# Substitutions in a minibinder against a DUF2284 domain-containing protein

Target, a DUF2284 domain-containing protein: MTGDITELIKKEKNNLGIHEYAFTKPENITFSEDVRKACEKNLCGMYGKSWACPPAVGAIEECSDRCSEYKNAFVFTTLTAIDKKCNVRQKLCKWAEAAKKHKDITEEVKKLFEPHFDKILALSTEGCRICKSCNYPDEPCRFPDRMQPSAEGYGISITKLAKTCGIKYYNGPDTVTYFSIIFF

Starting minibinder: SLEEILFAFLLFPNFAQKIVKYLRRYERAGKIPLESLERFHEDLFKAINDKEAAKEAIRKFLAEQ

Predicted complex (target, then binder):
Amino acid sequence: MTGDITELIKKEKNNLGIHEYAFTKPENITFSEDVRKACEKNLCGMYGKSWACPPAVGAIEECSDRCSEYKNAFVFTTLTAIDKKCNVRQKLCKWAEAAKKHKDITEEVKKLFEPHFDKILALSTEGCRICKSCNYPDEPCRFPDRMQPSAEGYGISITKLAKTCGIKYYNGPDTVTYFSIIFF
Amino acid sequence: SLEEILFAFLLFPNFAQKIVKYLRRYERAGKIPLESLERFHEDLFKAINDKEAAKEAIRKFLAEQ
């Protein structure tokens, strides 16, 4: 089973738009109280405003326990080049476009995993971008099957994960790299 | 403090991007010139692999404000 998905990813990497990837185990993923506390300081502006972020996703222990229910984790990145002539205002728009593209790629990768495994959990870096205004807290998520909880919101140290997996988060000047984690 | 907030971003691998996104509201309010934000982004990106260099870039930026 895991060997089969490994070969499928190897074949489909370029078609999917994956830059780098690794297979690991949930126990190799570091959950950091400091990362969670950074999210609680509302550094991204989405704390308490999204089903994909704290507090909706639960305490860091609940997030860690949820991830530990899976046998394996697939970590991947996407890489987008940003025109060096862009000023910072234009870069902000391009970064948002790249983040959306990354989340779309993550959905395609999920579809590759879903036929082979009873359950999967897909996390991605950055907040959810599906709805203009999230239903949290007054109503359930409109798209529970498409919503990707924030990896940073779970308290996952992406810096340590990248090091553990041998994946680069810096891929040259004028680029942006985003991460996703699929537990299966 | 703003320094503590900016240091907290160093926990993330894309901290240069995140810091610039966070400070955009200060730039919109006229509290930080756009030019200063552009230079800061460049300084942070050069320090992307060196947390201590990134801290120094943050301190320098704040001292200039």

All structures and binding outcomes here come from computational prediction, and none has been measured in an experiment.

## Design 1: F9Y + F12G

F9Y + F12G is predicted to weaken binding greatly. In the parent, binder F9 in the first helix rests on target L43, and F12 in the following loop lies against target V35, A38 and E152. The variant has no reliable bound pose, so its contacts can't be read. Glycine removes a large nonpolar side chain and loosens the backbone, which is a plausible cause, but the added hydroxyl at position 9 may also contribute. The parent is kept.

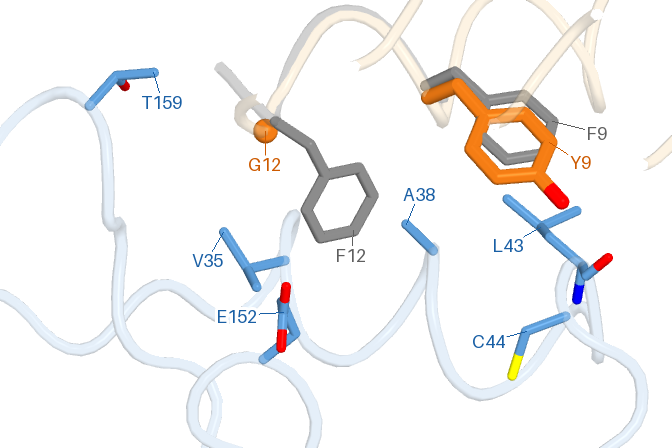
F9Y + F12G near target V35, A38, L43 and E152, with old side chains in gray, new ones in orange and target residues in blue. Dashes in these pictures mark polar contacts in a single prediction; the description keeps to bonds found in a majority of the models.

## Design 2: F12L + N49L

With F12L + N49L, predicted affinity is essentially unchanged. Leucine at 12 keeps target A38 and E152 and trades V35 for L43. Position 49, in the loop after the third helix, goes from grazing target Y169 and Y170 to sitting against Y170.

Nearby, binder P13 leaves target Y169 for T125 and E152, while L11 loses target V35 and its backbone hydrogen bond to T159. The gains and losses may simply cancel. Neither substitution is carried forward.

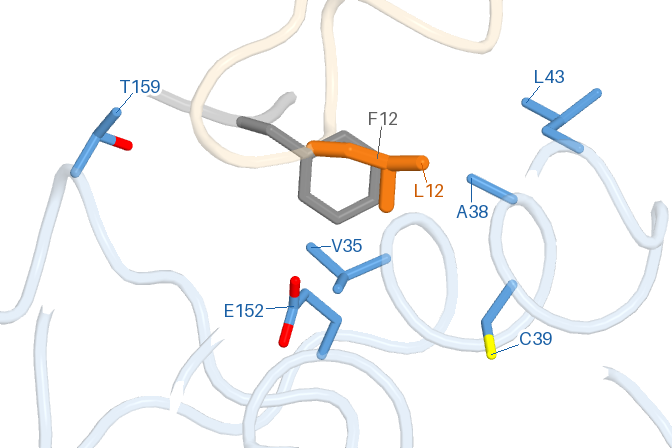
F12L beside target V35, A38, L43 and E152.

## Design 3: Q17M + R24K

Predicted affinity falls sharply with Q17M + R24K, both in the second helix. Binder Q17 lies on target W95 and hydrogen-bonds to Y178. Methionine keeps W95 and adds K91 and L92, but gives up that bond. Lysine at 24 still touches target L92, loses the arginine's packing against R89, and leaves a positive charge near that same residue.

The salt bridge from binder K18 to target E152 also disappears, as does V20's contact with W95. The new nonpolar contacts apparently can't cover these losses, and the parent stays.

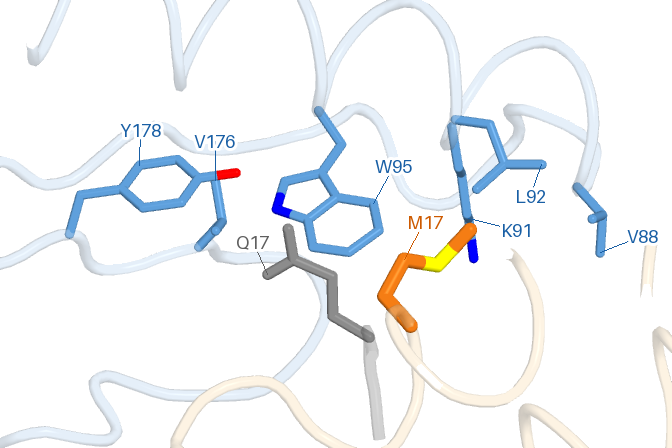
Q17M among target K91, L92, W95 and Y178.

## Design 4: I5Y + Q17F

I5Y + Q17F is expected to hurt binding. In the first helix, tyrosine at 5 settles onto target L43, which isoleucine only brushes. Phenylalanine at 17 reaches target I82, K91, W95 and V176, but cannot make glutamine's hydrogen bond to Y178.

As in design 3, binder K18 loses its salt bridge to E152, V20 leaves W95, and L11 loses its backbone bond to T159. The repetition suggests that a large hydrophobe at 17 disturbs how its neighbors sit. The pair is dropped.

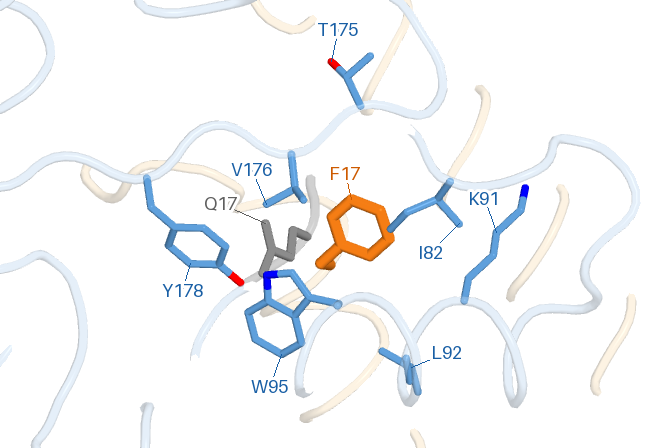
Q17F with target I82, K91, W95, V176 and Y178.

## Design 5: F12E + E27R

For F12E + E27R, the prediction is much weaker binding. Glutamate at 12 gives up the ring's packing on target V35, A38 and E152, and puts a negative charge next to E152. Reversing the charge at 27, in the second helix, removes the salt bridge to target R89, and the arginine finds no lasting partner.

Binder K18 loses its salt bridge to target E126 as well. Both substitutions go against the local charge of the target, so either could account for the drop. The parent remains.

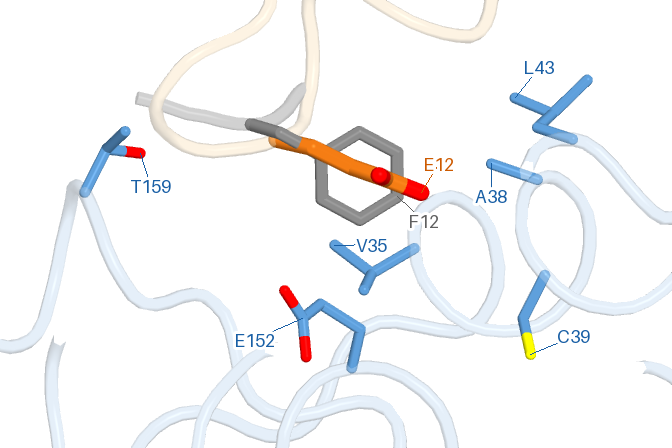
F12E near target V35, A38 and E152.

## Design 6: F12L + F45V

F12L + F45V is predicted to strengthen binding. Leucine at 12 holds target A38 and E152 but lets go of V35. Binder P13 and L11 rearrange as in design 2, which points to F12L as the cause of those shifts, and Q17 gains target V176. In the third helix, F45 covers target Y170, G172 and P173, whereas valine only skims Y170.

Lost packing is no obvious route to a gain, though a smaller residue at 45 might let the binder seat more comfortably. Comparison with design 2 suggests that F45V helps, that N49L offsets a benefit from F12L, or both. This design becomes the parent.

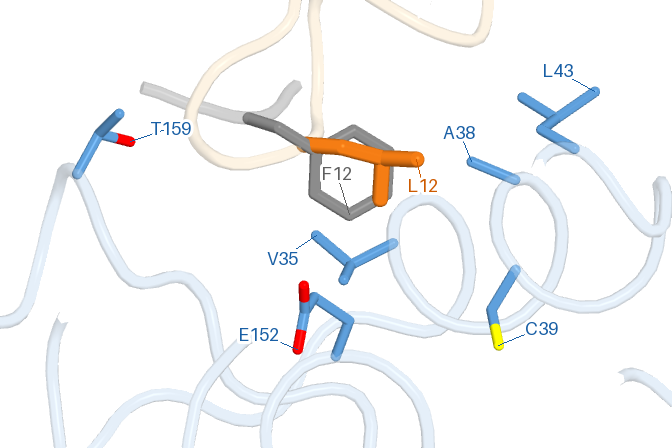
F12L with target V35, A38, L43 and E152 around it.

## Design 7: Q17L + N49Y

Against the new parent, Q17L + N49Y lowers predicted affinity. Leucine at 17 stays on target W95 but loses V176. Tyrosine at 49 reaches target Y170, where the asparagine has no consistent contact.

Binder K18 and K21 move onto W95, while H41 leaves it and V20 leaves target L92, so the packing around the tryptophan is reorganized. As in design 2, an added contact from 49 to Y170 comes with no net benefit. Both substitutions are discarded.

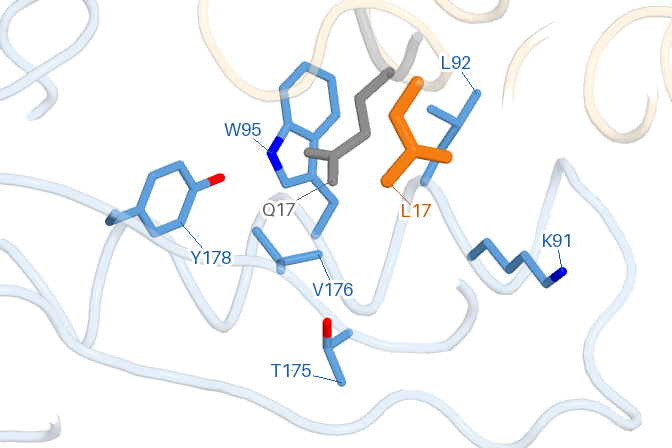
Q17L next to target W95, V176 and Y178.

## Design 8: Q17R + K21R

Binding is predicted to weaken with Q17R + K21R. Arginine at 17 keeps target W95 and V176, adds Y178, and forms a salt bridge with E126. One turn along the helix, arginine at 21 behaves like the lysine, touching target L92 with its charge near R129. Binder P13 trades target T125 for Y169.

These contacts look favorable overall and don't explain the result. One possibility is the cost of partly burying a charged group at 17, where binder K18 next door already pairs with E126. The parent is unchanged.

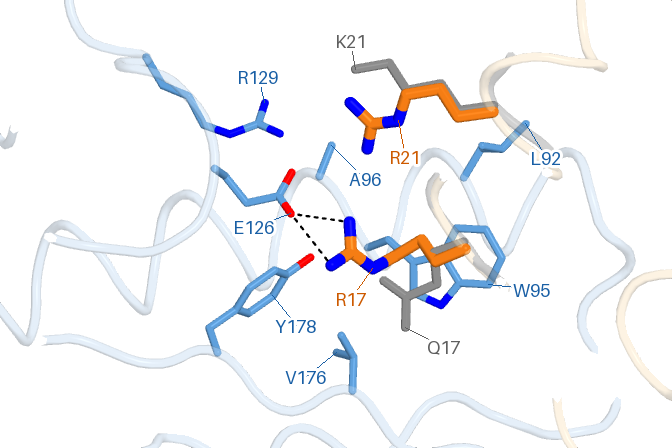
Q17R + K21R with target L92, W95, E126, R129 and Y178.

## Design 9: L11D + Q17S

The pair L11D + Q17S is expected to hurt. Binder L11, at the end of the first helix, leans on target D34, and aspartate replaces that packing with two negative charges side by side. Serine at 17 still touches target W95 but no longer reaches V176. Repulsion and lost packing are both reasonable explanations, and this design can't separate them. Neither substitution is kept.

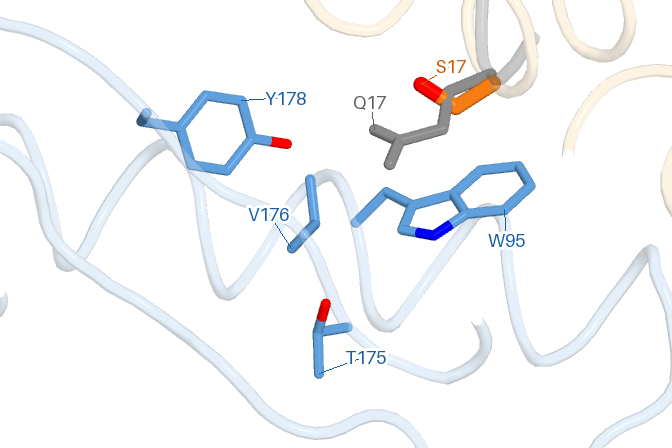
Q17S near target W95, V176 and Y178.

## Design 10: L12I + E38D

L12I + E38D leaves predicted binding about where it was. Isoleucine at 12 keeps target E152 and swaps A38 for L43. In the binder's third helix, aspartate at 38 does what glutamate does, lying against target N87 and V88 and hydrogen-bonding to the V88 backbone.

Binder P13 loses target T125 and E152, and Q17 exchanges its V176 contact for a hydrogen bond to Y178. Both conservative substitutions seem tolerated, but the parent stays.

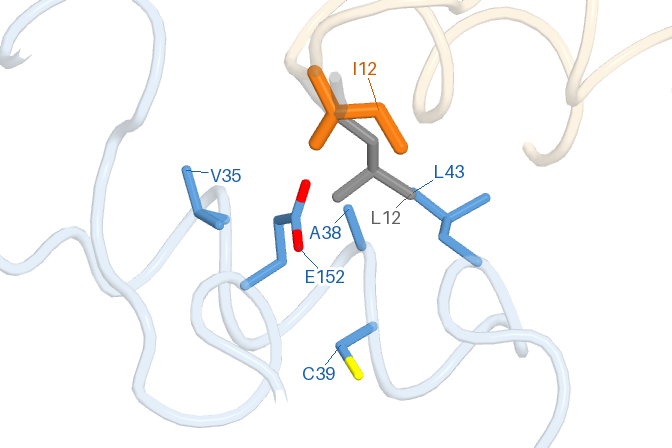
L12I beside target A38, L43 and E152.

## Design 11: F9Y + E38P

Predicted affinity falls with F9Y + E38P. Tyrosine at 9 fails to hold the phenylalanine's contact with target L43. Proline at 38 loses target N87 and V88, including the hydrogen bond, and touches P173 instead.

The whole binder shifts on the target. Its E4 finds a salt bridge to target K41, but N14 loses its bond to the T177 backbone. Proline inside a helix tends to distort it, which could drive the move, although F9Y may share the blame. The pair is set aside.

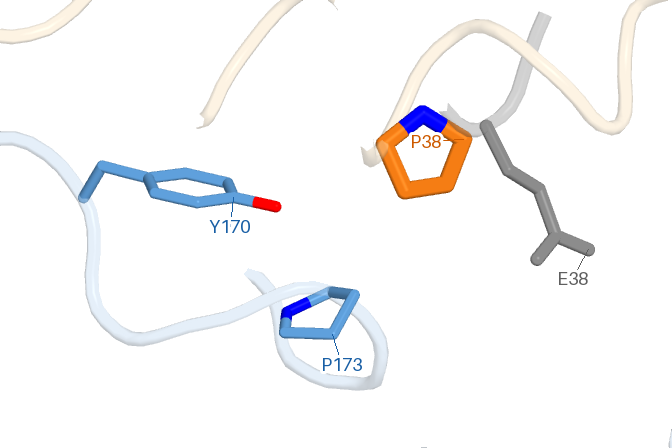
E38P near target Y170 and P173, with the old binder laid onto the new pose.

## Design 12: L12I + E38M

L12I + E38M is predicted to weaken binding by a wide margin. Isoleucine at 12 now touches only target L43. Methionine at 38 still lies on target N87 and V88 but makes no hydrogen bond to the backbone, and binder V20 loses L92.

This design differs from design 10 only at position 38, so with I12 present, methionine is predicted to be much poorer than aspartate. The likely reason is that a carboxylate can accept a hydrogen bond from the V88 backbone, which packing alone doesn't replace. The parent is retained.

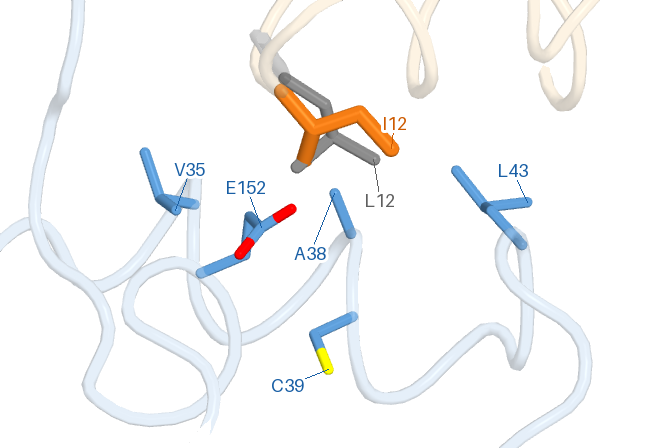
L12I shown with target V35, A38, L43 and E152.

## Design 13: F9L + L34Y

F9L + L34Y makes little difference to predicted affinity. Leucine at 9 preserves the contact with target L43. In the third helix, binder L34 touches target R89, and tyrosine keeps this while adding V88 and a hydrogen bond to its backbone.

Meanwhile, binder Q17 loses target V176 and V20 loses L92, which may offset the new bond. Neither substitution is carried forward.

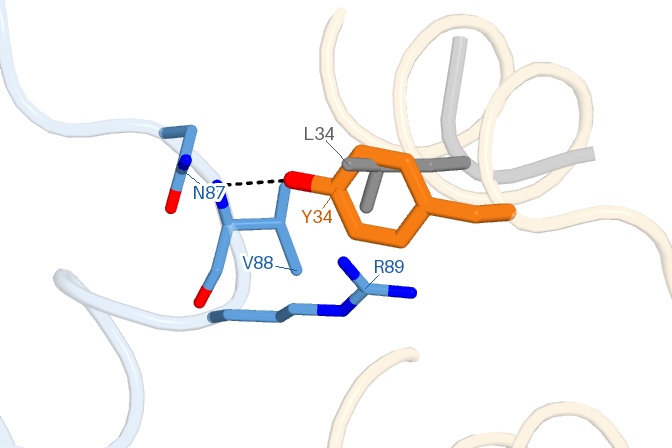
L34Y with target N87, V88 and R89.

## Design 14: L11V + V20I

L11V + V20I is expected to help binding. Valine at 11 keeps target D34 and also reaches V35. Isoleucine at 20, in the second helix, stays on target W95 but no longer touches L92, and binder Q17 loses V176.

Both substitutions stay nonpolar and change size by a single carbon. A closer fit against V35 or W95 is plausible, but the contacts don't settle which matters. This design becomes the parent.

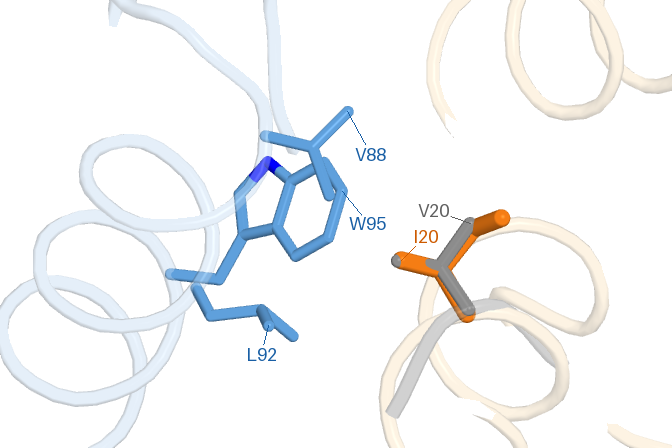
V20I near target V88, L92 and W95.

## Design 15: F9L + F15Y

With F9L + F15Y, predicted affinity drops. Leucine at 9 again holds target L43, and position 15, early in the second helix, only grazes target Y169 with either ring. Binder I5 gains L43 and Q17 regains V176, so the contacts offer no clear explanation. F9L appears tolerated in design 13, which casts some suspicion on F15Y, but that was with a different parent and partner substitution. The parent stands.

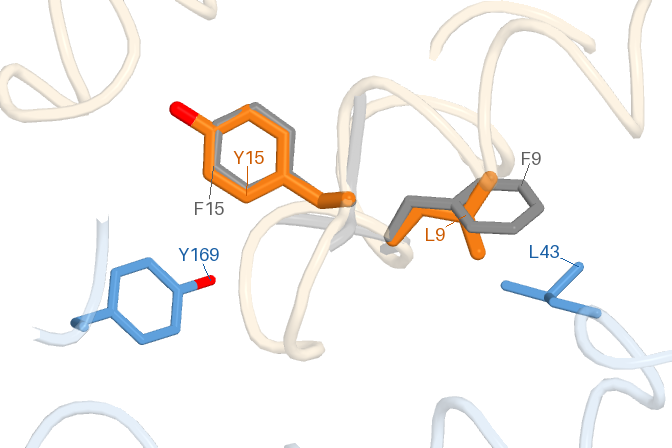
F9L + F15Y with target L43 and Y169.

## The final design

The best design overall is design 14, which carries L11V + F12L + V20I + F45V. It is predicted to bind much more strongly than the starting minibinder, and its interface is modelled with confidence.

Final sequence: SLEEILFAFLVLPNFAQKIIKYLRRYERAGKIPLESLERFHEDLVKAINDKEAAKEAIRKFLAEQ

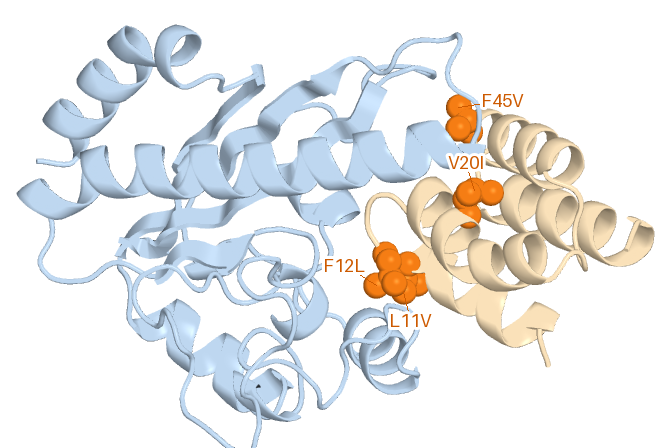
The final complex, with the target in pale blue, the binder in pale orange and side chains that differ from the start as orange spheres.

## What this target wants from a binder

Substitutions were tested in pairs, so most single-position preferences are inferences. The predictions favor nonpolar side chains at binder 9, 11 and 12: phenylalanine on target L43, valine on D34 and V35, and leucine on A38 and E152. Designs with an acid at 11 or 12, glycine at 12 or tyrosine at 9 all lose predicted affinity. The final model also holds this loop through P13 on target T125, E152 and I158, and through hydrogen bonds from L12 and N14 to Y169 and from N14 to the T177 backbone.

Around target W95, the predictions favor Q17, I20 and H41. Every design that replaces Q17, whether with a hydrophobic, charged or small residue, is predicted to bind more weakly, even when it adds contacts.

For charge, they favor keeping binder K18 between target E126 and E152, and E27 opposite R89. Binder 38 does best with glutamate or aspartate bonded to the V88 backbone, and methionine and proline are best avoided there. Near target Y170 and P173, valine at 45 is enough alongside I48, and larger hydrophobic residues at 49 show no predicted benefit.